User: Which surface of cystatin from Oxyuranus microlepidotus does this 72-residue minibinder cover?

Target: IPGGISPRSVTDPDVQKAAEFAVQEYNALSTNAYYYKQLRIVEAQSQVVAGAKYYLTMELMKTKCAKTTGKPKVYKEIQNCELPPKAQQEKLTCHFQVWSRPWLEKMELTKMSCN

Starting binder: SKEAEAIAKLFKDMKQFFNIAKHVPKEEFRQQFETFFQDLVEAGKLDEIDGSESEIKEFVRMILFSKHAAAQ

A model of the two together, with the target as the first chain:
Amino acid sequence: IPGGISPRSVTDPDVQKAAEFAVQEYNALSTNAYYYKQLRIVEAQSQVVAGAKYYLTMELMKTKCAKTTGKPKVYKEIQNCELPPKAQQEKLTCHFQVWSRPWLEKMELTKMSCN
Amino acid sequence: SKEAEAIAKLFKDMKQFFNIAKHVPKEEFRQQFETFFQDLVEAGKLDEIDGSESEIKEFVRMILFSKHAAAQ
């Protein structure tokens, strides 16, 4: 892959942290009335670019948790949300780019595209 | 002390950078190091450490490049 992009294990802790951030950002930016939780990471790649840039393909699933006007749910709480019955399931495939510079304690969502 | 705490944080930051960049070729590692170090300067992370910016930079460079060579 051009640009020094390398495959990454979906079980890598750094990949998992980037995915967690992407799910939180999707829910914060989305106008959907319900939280979507991570089902799985389909593919992960990374690139060394003044930090690490992660390219994540993820499947998200609509949950039974409605968004409220109060405190937003954090990732762990979103992942505890129950899924609807199979006939009502709404899956979303998203492509995320997350730029991580841990020495600055920064993660940034630089691209999000969901179907 | 404030200086000792800042030095400990510097080593933590260096480890995080190394873990990300350890497998890139040396010339790319040099370019990534320059950006990393500038990030630390702009974030004020050297403010409590005795020594000039250039002295601290050479110290950090020597450690990271030695570790990079060993990882190749």

Model: It covers two largely hydrophobic stretches of the target, Val48 to Ala52 and Arg101 to Leu104. The binder's first two helices gather around the target's Trp103. All structures and outcomes here are computed predictions, not measurements.

User: Binder Gln16, in helix 1, touches target Pro102 and hydrogen-bonds to Trp103's backbone. Gln32, in helix 2, touches target Val48 and bonds to Ala50's backbone. Is Gln16Leu with Gln32Asn likely to strengthen binding?

Model: Yes, the predicted gain is large, making this the current lead. Leu16 trades its hydrogen bond for packing against target Pro102 and Trp103, Asn32 keeps only the Ala50 bond, and binder Pro25 reaches target Pro2. Leucine plausibly suits those nonpolar rings, but neither mutation can take sole credit.

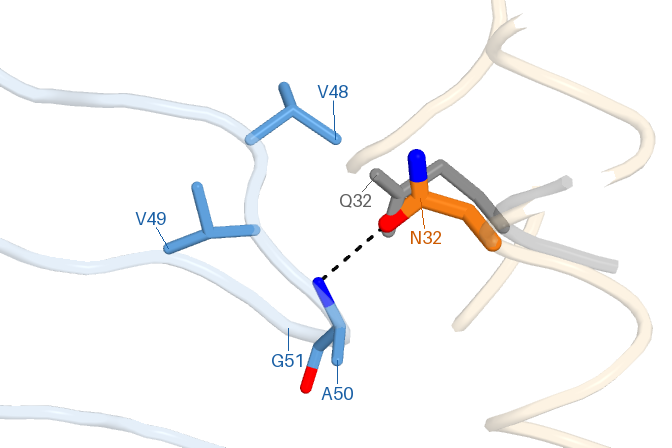
Gln32Asn beside target Val48 to Gly51, with the old side chain gray, the new one orange and target residues blue. Here and below, any dashes link polar atoms that lie close in one sampled model; a bond that most other predictions lack is treated as absent in the text.

User: Binder Ala43, in helix 2, grazes target Leu104, and loop residue Lys45 hydrogen-bonds to target Trp103's backbone. Does Ala43Glu with Lys45Ile favour or disfavour complex formation?

Model: It is predicted to disfavour it strongly. Glu43 meets Leu104 and binder Lys9 bonds to Trp103's backbone, but Ile45 makes no lasting contact. Binder Ile20 and Leu40 lose Trp103, and Pro25 loses Pro2. Poorer enclosure of the tryptophan may outweigh the additions.

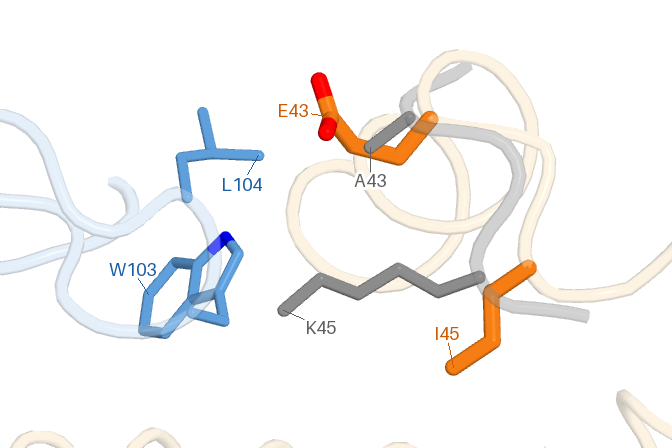
Ala43Glu and Lys45Ile beside target Trp103 and Leu104.

User: At that same lightly touching alanine, can I order Ala43Phe alone without losing binding?

Model: No, predicted binding drops. Phe43 rests against target Leu104, while binder Ile20 and Leu40 again lose target Trp103. Both larger replacements accompany this loss, suggesting that bulk here disturbs the neighbouring fit.

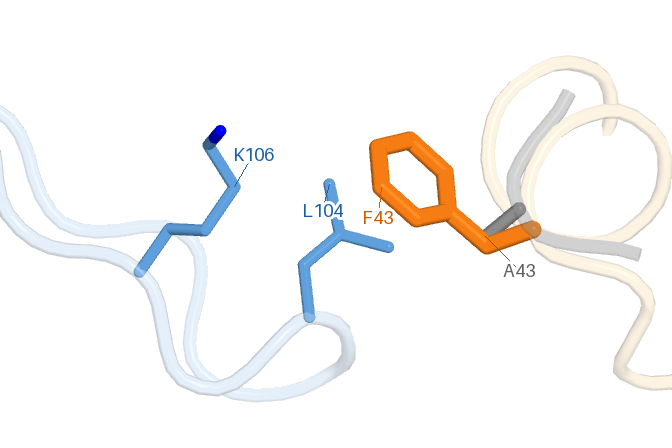
Ala43Phe beside target Leu104 and Lys106.

User: Binder Thr35, in helix 2, lies against target Ala50. Does Thr35Asp weaken or strengthen the grip?

Model: It strengthens the modelled grip and joins the current lead. Asp35 still touches Ala50, while binder Pro25 leaves target Pro2. These contacts do not explain the gain.

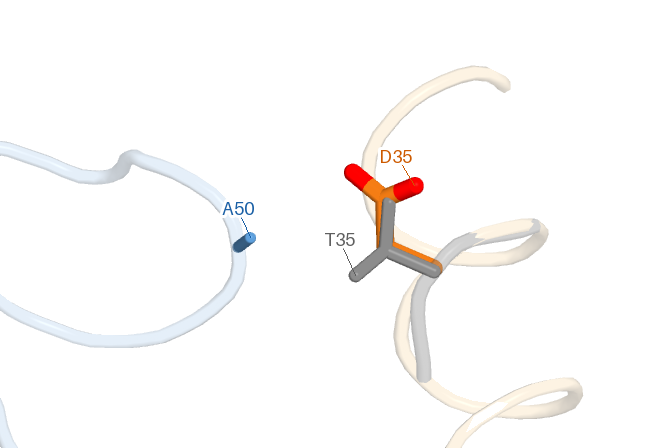
Thr35Asp beside target Ala50.

User: Binder Asp13, in helix 1, touches target Trp103. True or false: with Asp13Asn, the design binds less well than the current lead.

Model: True, it is predicted to bind far less well, with no reliable placement on the target. Asparagine is similar in size but neutral, so the negative charge may matter, although Asp13 shows no salt bridge to the target.

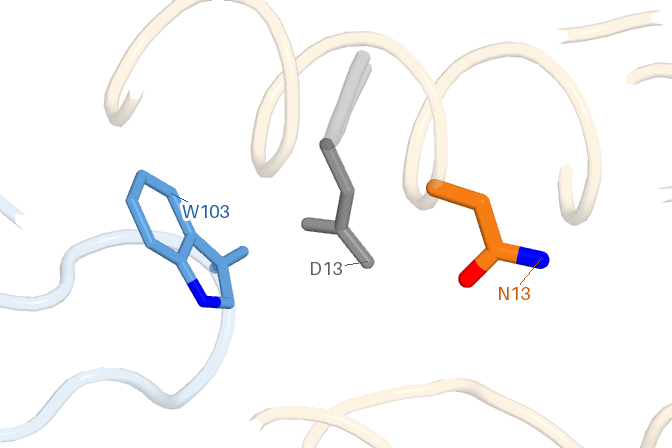
Asp13Asn overlaid on the earlier design's pose, beside target Trp103.

User: In helix 1, binder Leu16 touches target Pro102 and Trp103, and Phe17 also meets Trp103. How does Leu16Ser with Phe17Ala affect recognition?

Model: Predicted recognition suffers badly. Ser16 retains only Pro102, Ala17 still touches Trp103, and binder Asn32 loses its bond to target Ala50. Shrinking both side chains probably buries less of the tryptophan.

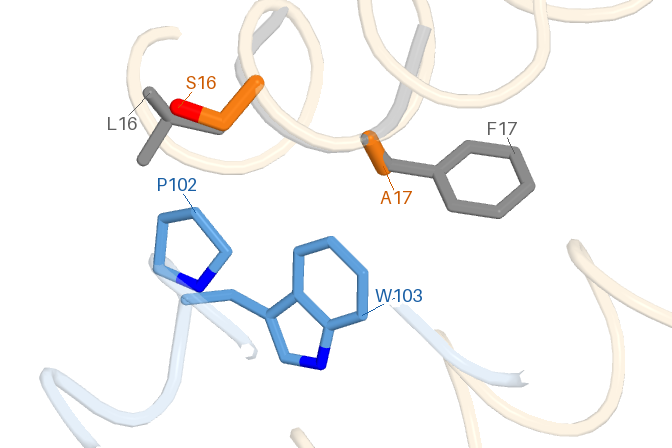
Leu16Ser and Phe17Ala beside target Pro102 and Trp103.

User: Binder Val24, in a loop, rests on target Val48. Is Val24Glu likely to strengthen binding?

Model: No, predicted binding is much weaker, and the docking becomes uncertain. Burying a charge against valine is probably costly.

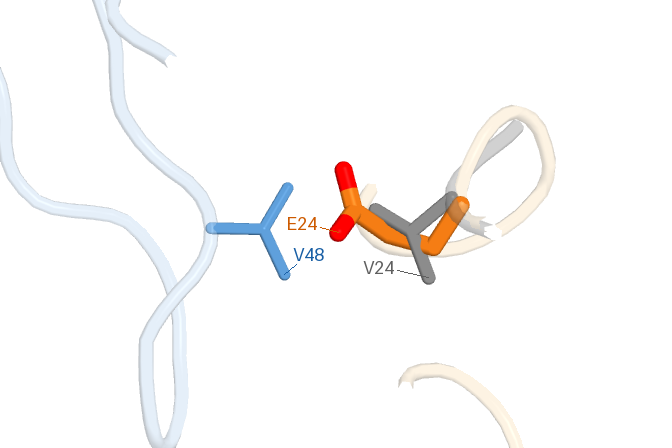
Val24Glu beside target Val48.

User: Binder Ile20, in helix 1, spans target Val48, Gly51, Ala52, Pro102 and Trp103. Asp39, in helix 2, forms a salt bridge with target Arg101, hydrogen-bonds to Trp103 and touches Leu104. Is complex formation favoured by Ile20Val with Asp39Ile?

Model: It is strongly disfavoured in the prediction, which yields no trustworthy arrangement. Valine shortens a central side chain, and isoleucine cannot make aspartate's polar interactions. Either or both could be responsible.

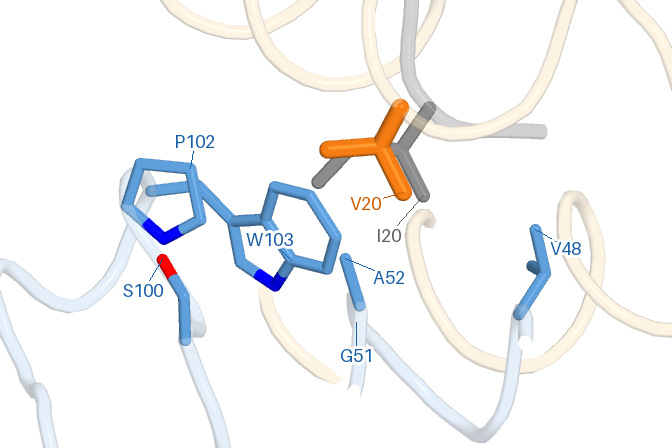
Ile20Val among target Val48, Gly51, Ala52, Ser100, Pro102 and Trp103.

User: Binder Asp13 touches target Trp103, while Glu28, in helix 2, only brushes target Val48. Can I order Asp13Val with Glu28Trp without losing binding?

Model: No, binding is expected to fall sharply, and new contacts cannot be assigned. Losing Asp13 was already damaging alone, so this trial says little about Trp28.

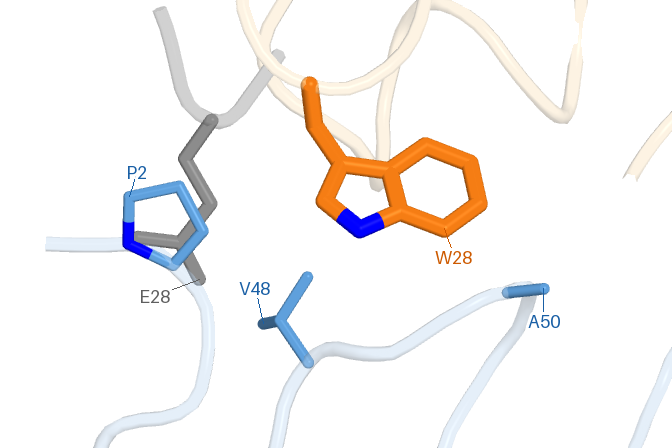
Glu28Trp near target Pro2, Val48 and Ala50.

User: With binder Phe17 against target Trp103 and Glu28 skimming target Val48, does Phe17Met with Glu28Leu weaken or strengthen the grip?

Model: It greatly weakens the predicted grip, leaving the binder's position unresolved. Flexible methionine may replace an aromatic ring poorly, though losing Glu28 could also matter.

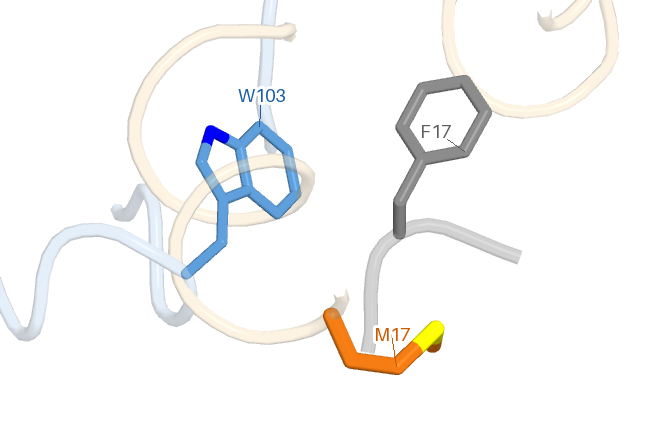
Phe17Met overlaid on the earlier design's pose, beside target Trp103.

User: Binder Phe36, in helix 2, also contacts target Trp103. True or false: Phe36His binds less well than the current lead.

Model: True, by a wide predicted margin, and no dependable complex emerges. Histidine is aromatic but smaller and more polar, suggesting that this site needs hydrophobic bulk.

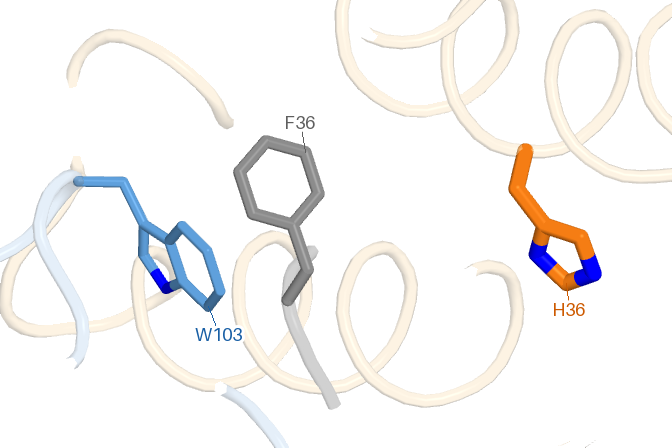
Phe36His overlaid on the earlier design's pose, beside target Trp103.

User: Binder Asp35 touches target Ala50, while the binder's own Asp50, in a loop, has no stable target contact. What does Asp35Gly with Asp50Asn do to recognition?

Model: Modelled recognition becomes much poorer. Neither new residue holds on to the target. Glycine gives up the Ala50 contact and may loosen helix 2, but Asp50Asn could contribute too.

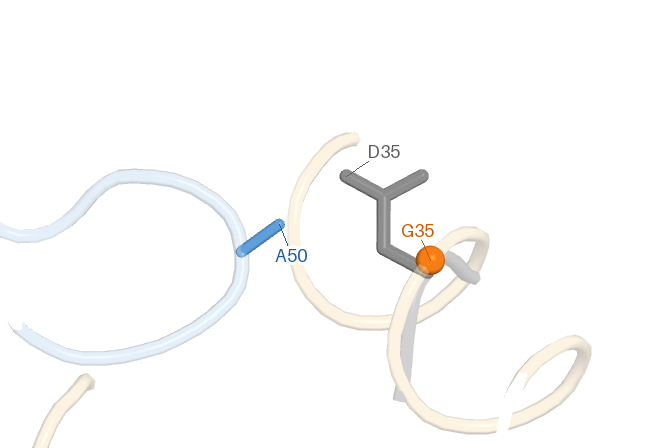
Asp35Gly beside target Ala50.

User: Binder Asp13 meets target Trp103, and Asn32 bonds to target Ala50's backbone. Is Asp13Leu with Asn32Phe likely to strengthen binding?

Model: No, a large loss is predicted, without a credible bound position. Phenylalanine's side chain cannot supply that hydrogen bond, and Asp13's charge is removed again. Both may hurt.

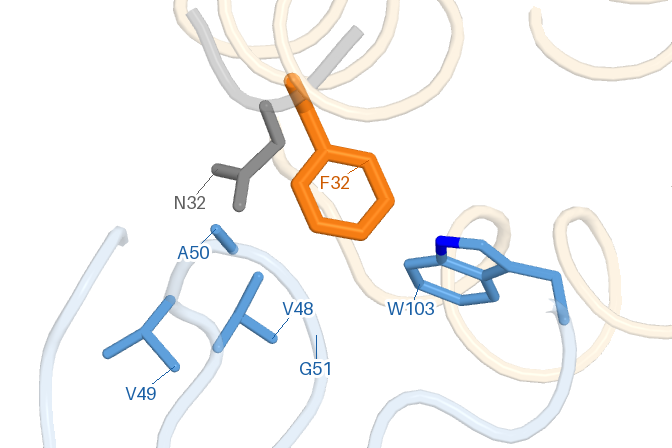
Asn32Phe near target Val48 to Gly51 and Trp103.

User: Binder Ala21, in helix 1, just reaches target Val48. Does Ala21Asn favour or disfavour complex formation?

Model: The computed complex is heavily disfavoured. Asn21 bonds to target Ala50's backbone, while binder Asn32 loses that bond and merely touches Ala50. Binder Ile20 loses target Ala52 and Trp103. The larger side chain seems to gain its bond at its neighbours' expense.

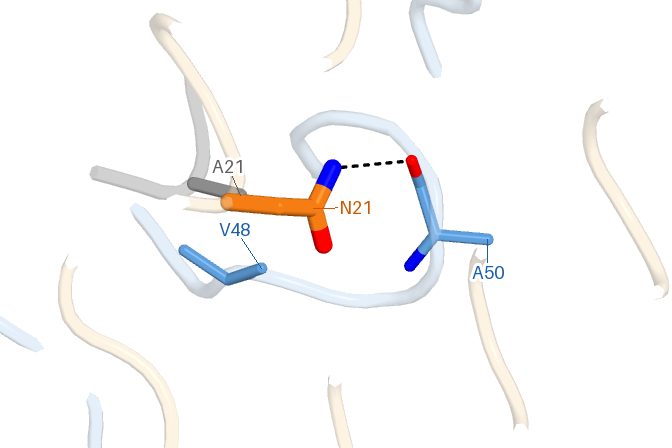
Ala21Asn beside target Val48 and Ala50.

User: Binder Phe11, in helix 1, makes no persistent target contact, and Asp35 touches target Ala50. Can I order Phe11Lys with Asp35Ala without losing binding?

Model: Yes, predicted binding improves, and both enter the current lead. Ala35 keeps the Ala50 contact, while Lys11 stays off the interface. Alanine favours helices and offers a methyl group that glycine lacks, but the unchanged contacts cannot show which mutation helps.

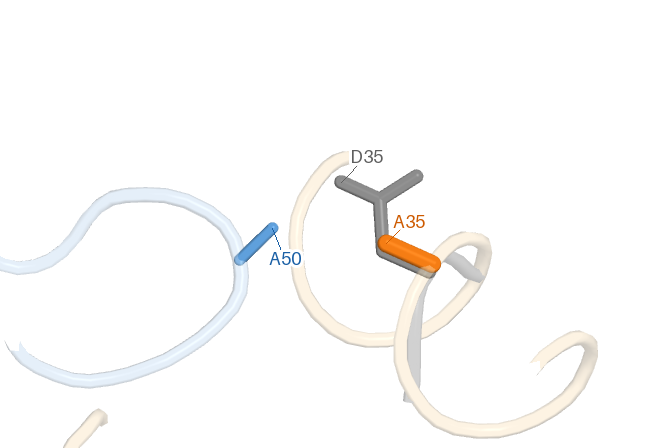
Asp35Ala beside target Ala50.

User: Neither binder Glu48, in a loop, nor Val60, in helix 3, consistently contacts the target. Does Glu48Lys with Val60Ala weaken or strengthen the grip?

Model: Neither: the predicted grip is essentially unchanged, so the current lead stands. Both replacements remain off the interface, which probably explains why.

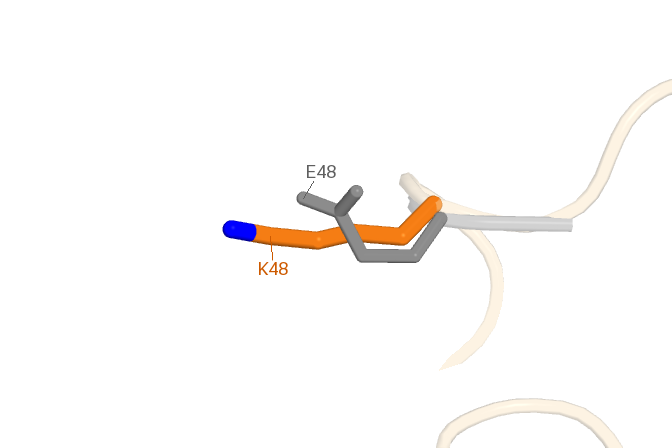
Glu48Lys, with no target residue close enough to be drawn.

User: Which design comes out best overall?

Model: The one carrying Phe11Lys, Gln16Leu, Gln32Asn and Thr35Ala, the last by way of aspartate. It is predicted to bind far better than the starting binder, with a confidently modelled interface.

Final binder: SKEAEAIAKLKKDMKLFFNIAKHVPKEEFRQNFEAFFQDLVEAGKLDEIDGSESEIKEFVRMILFSKHAAAQ

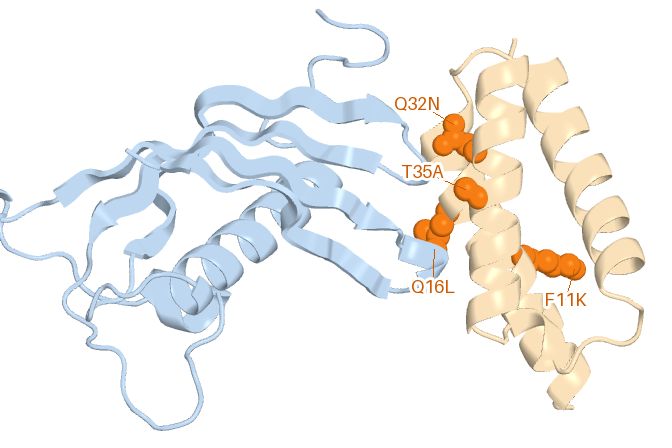
The whole final complex, with the target pale blue, the binder pale orange and side chains that differ from the start as orange spheres.

User: What does this target want from a binder?

Model: The predictions favour a hydrophobic cradle for target Trp103, built from binder Leu16, Phe17, Ile20, Phe36 and Leu40, with Ile20 and Val24 covering target Val48. Around it, they favour keeping binder Asp13 beside Trp103, Asp39 paired with target Arg101, and Asn32 and Lys45 bonding to the target's backbone. Single mutations support Asp13, Val24 and Phe36, whereas the others rest on paired mutations or contacts alone. At binder position 35, alanine or aspartate suits the contact with target Ala50.

The predictions argue against enlarging binder Ala21 or Ala43, putting a negative charge at 24, making 36 more polar or replacing Asp13. Less certainly, they also disfavour shrinking 16 and 17 or placing glycine at 35. An added contact appears to be a poor trade when it costs existing packing around the target's Trp103.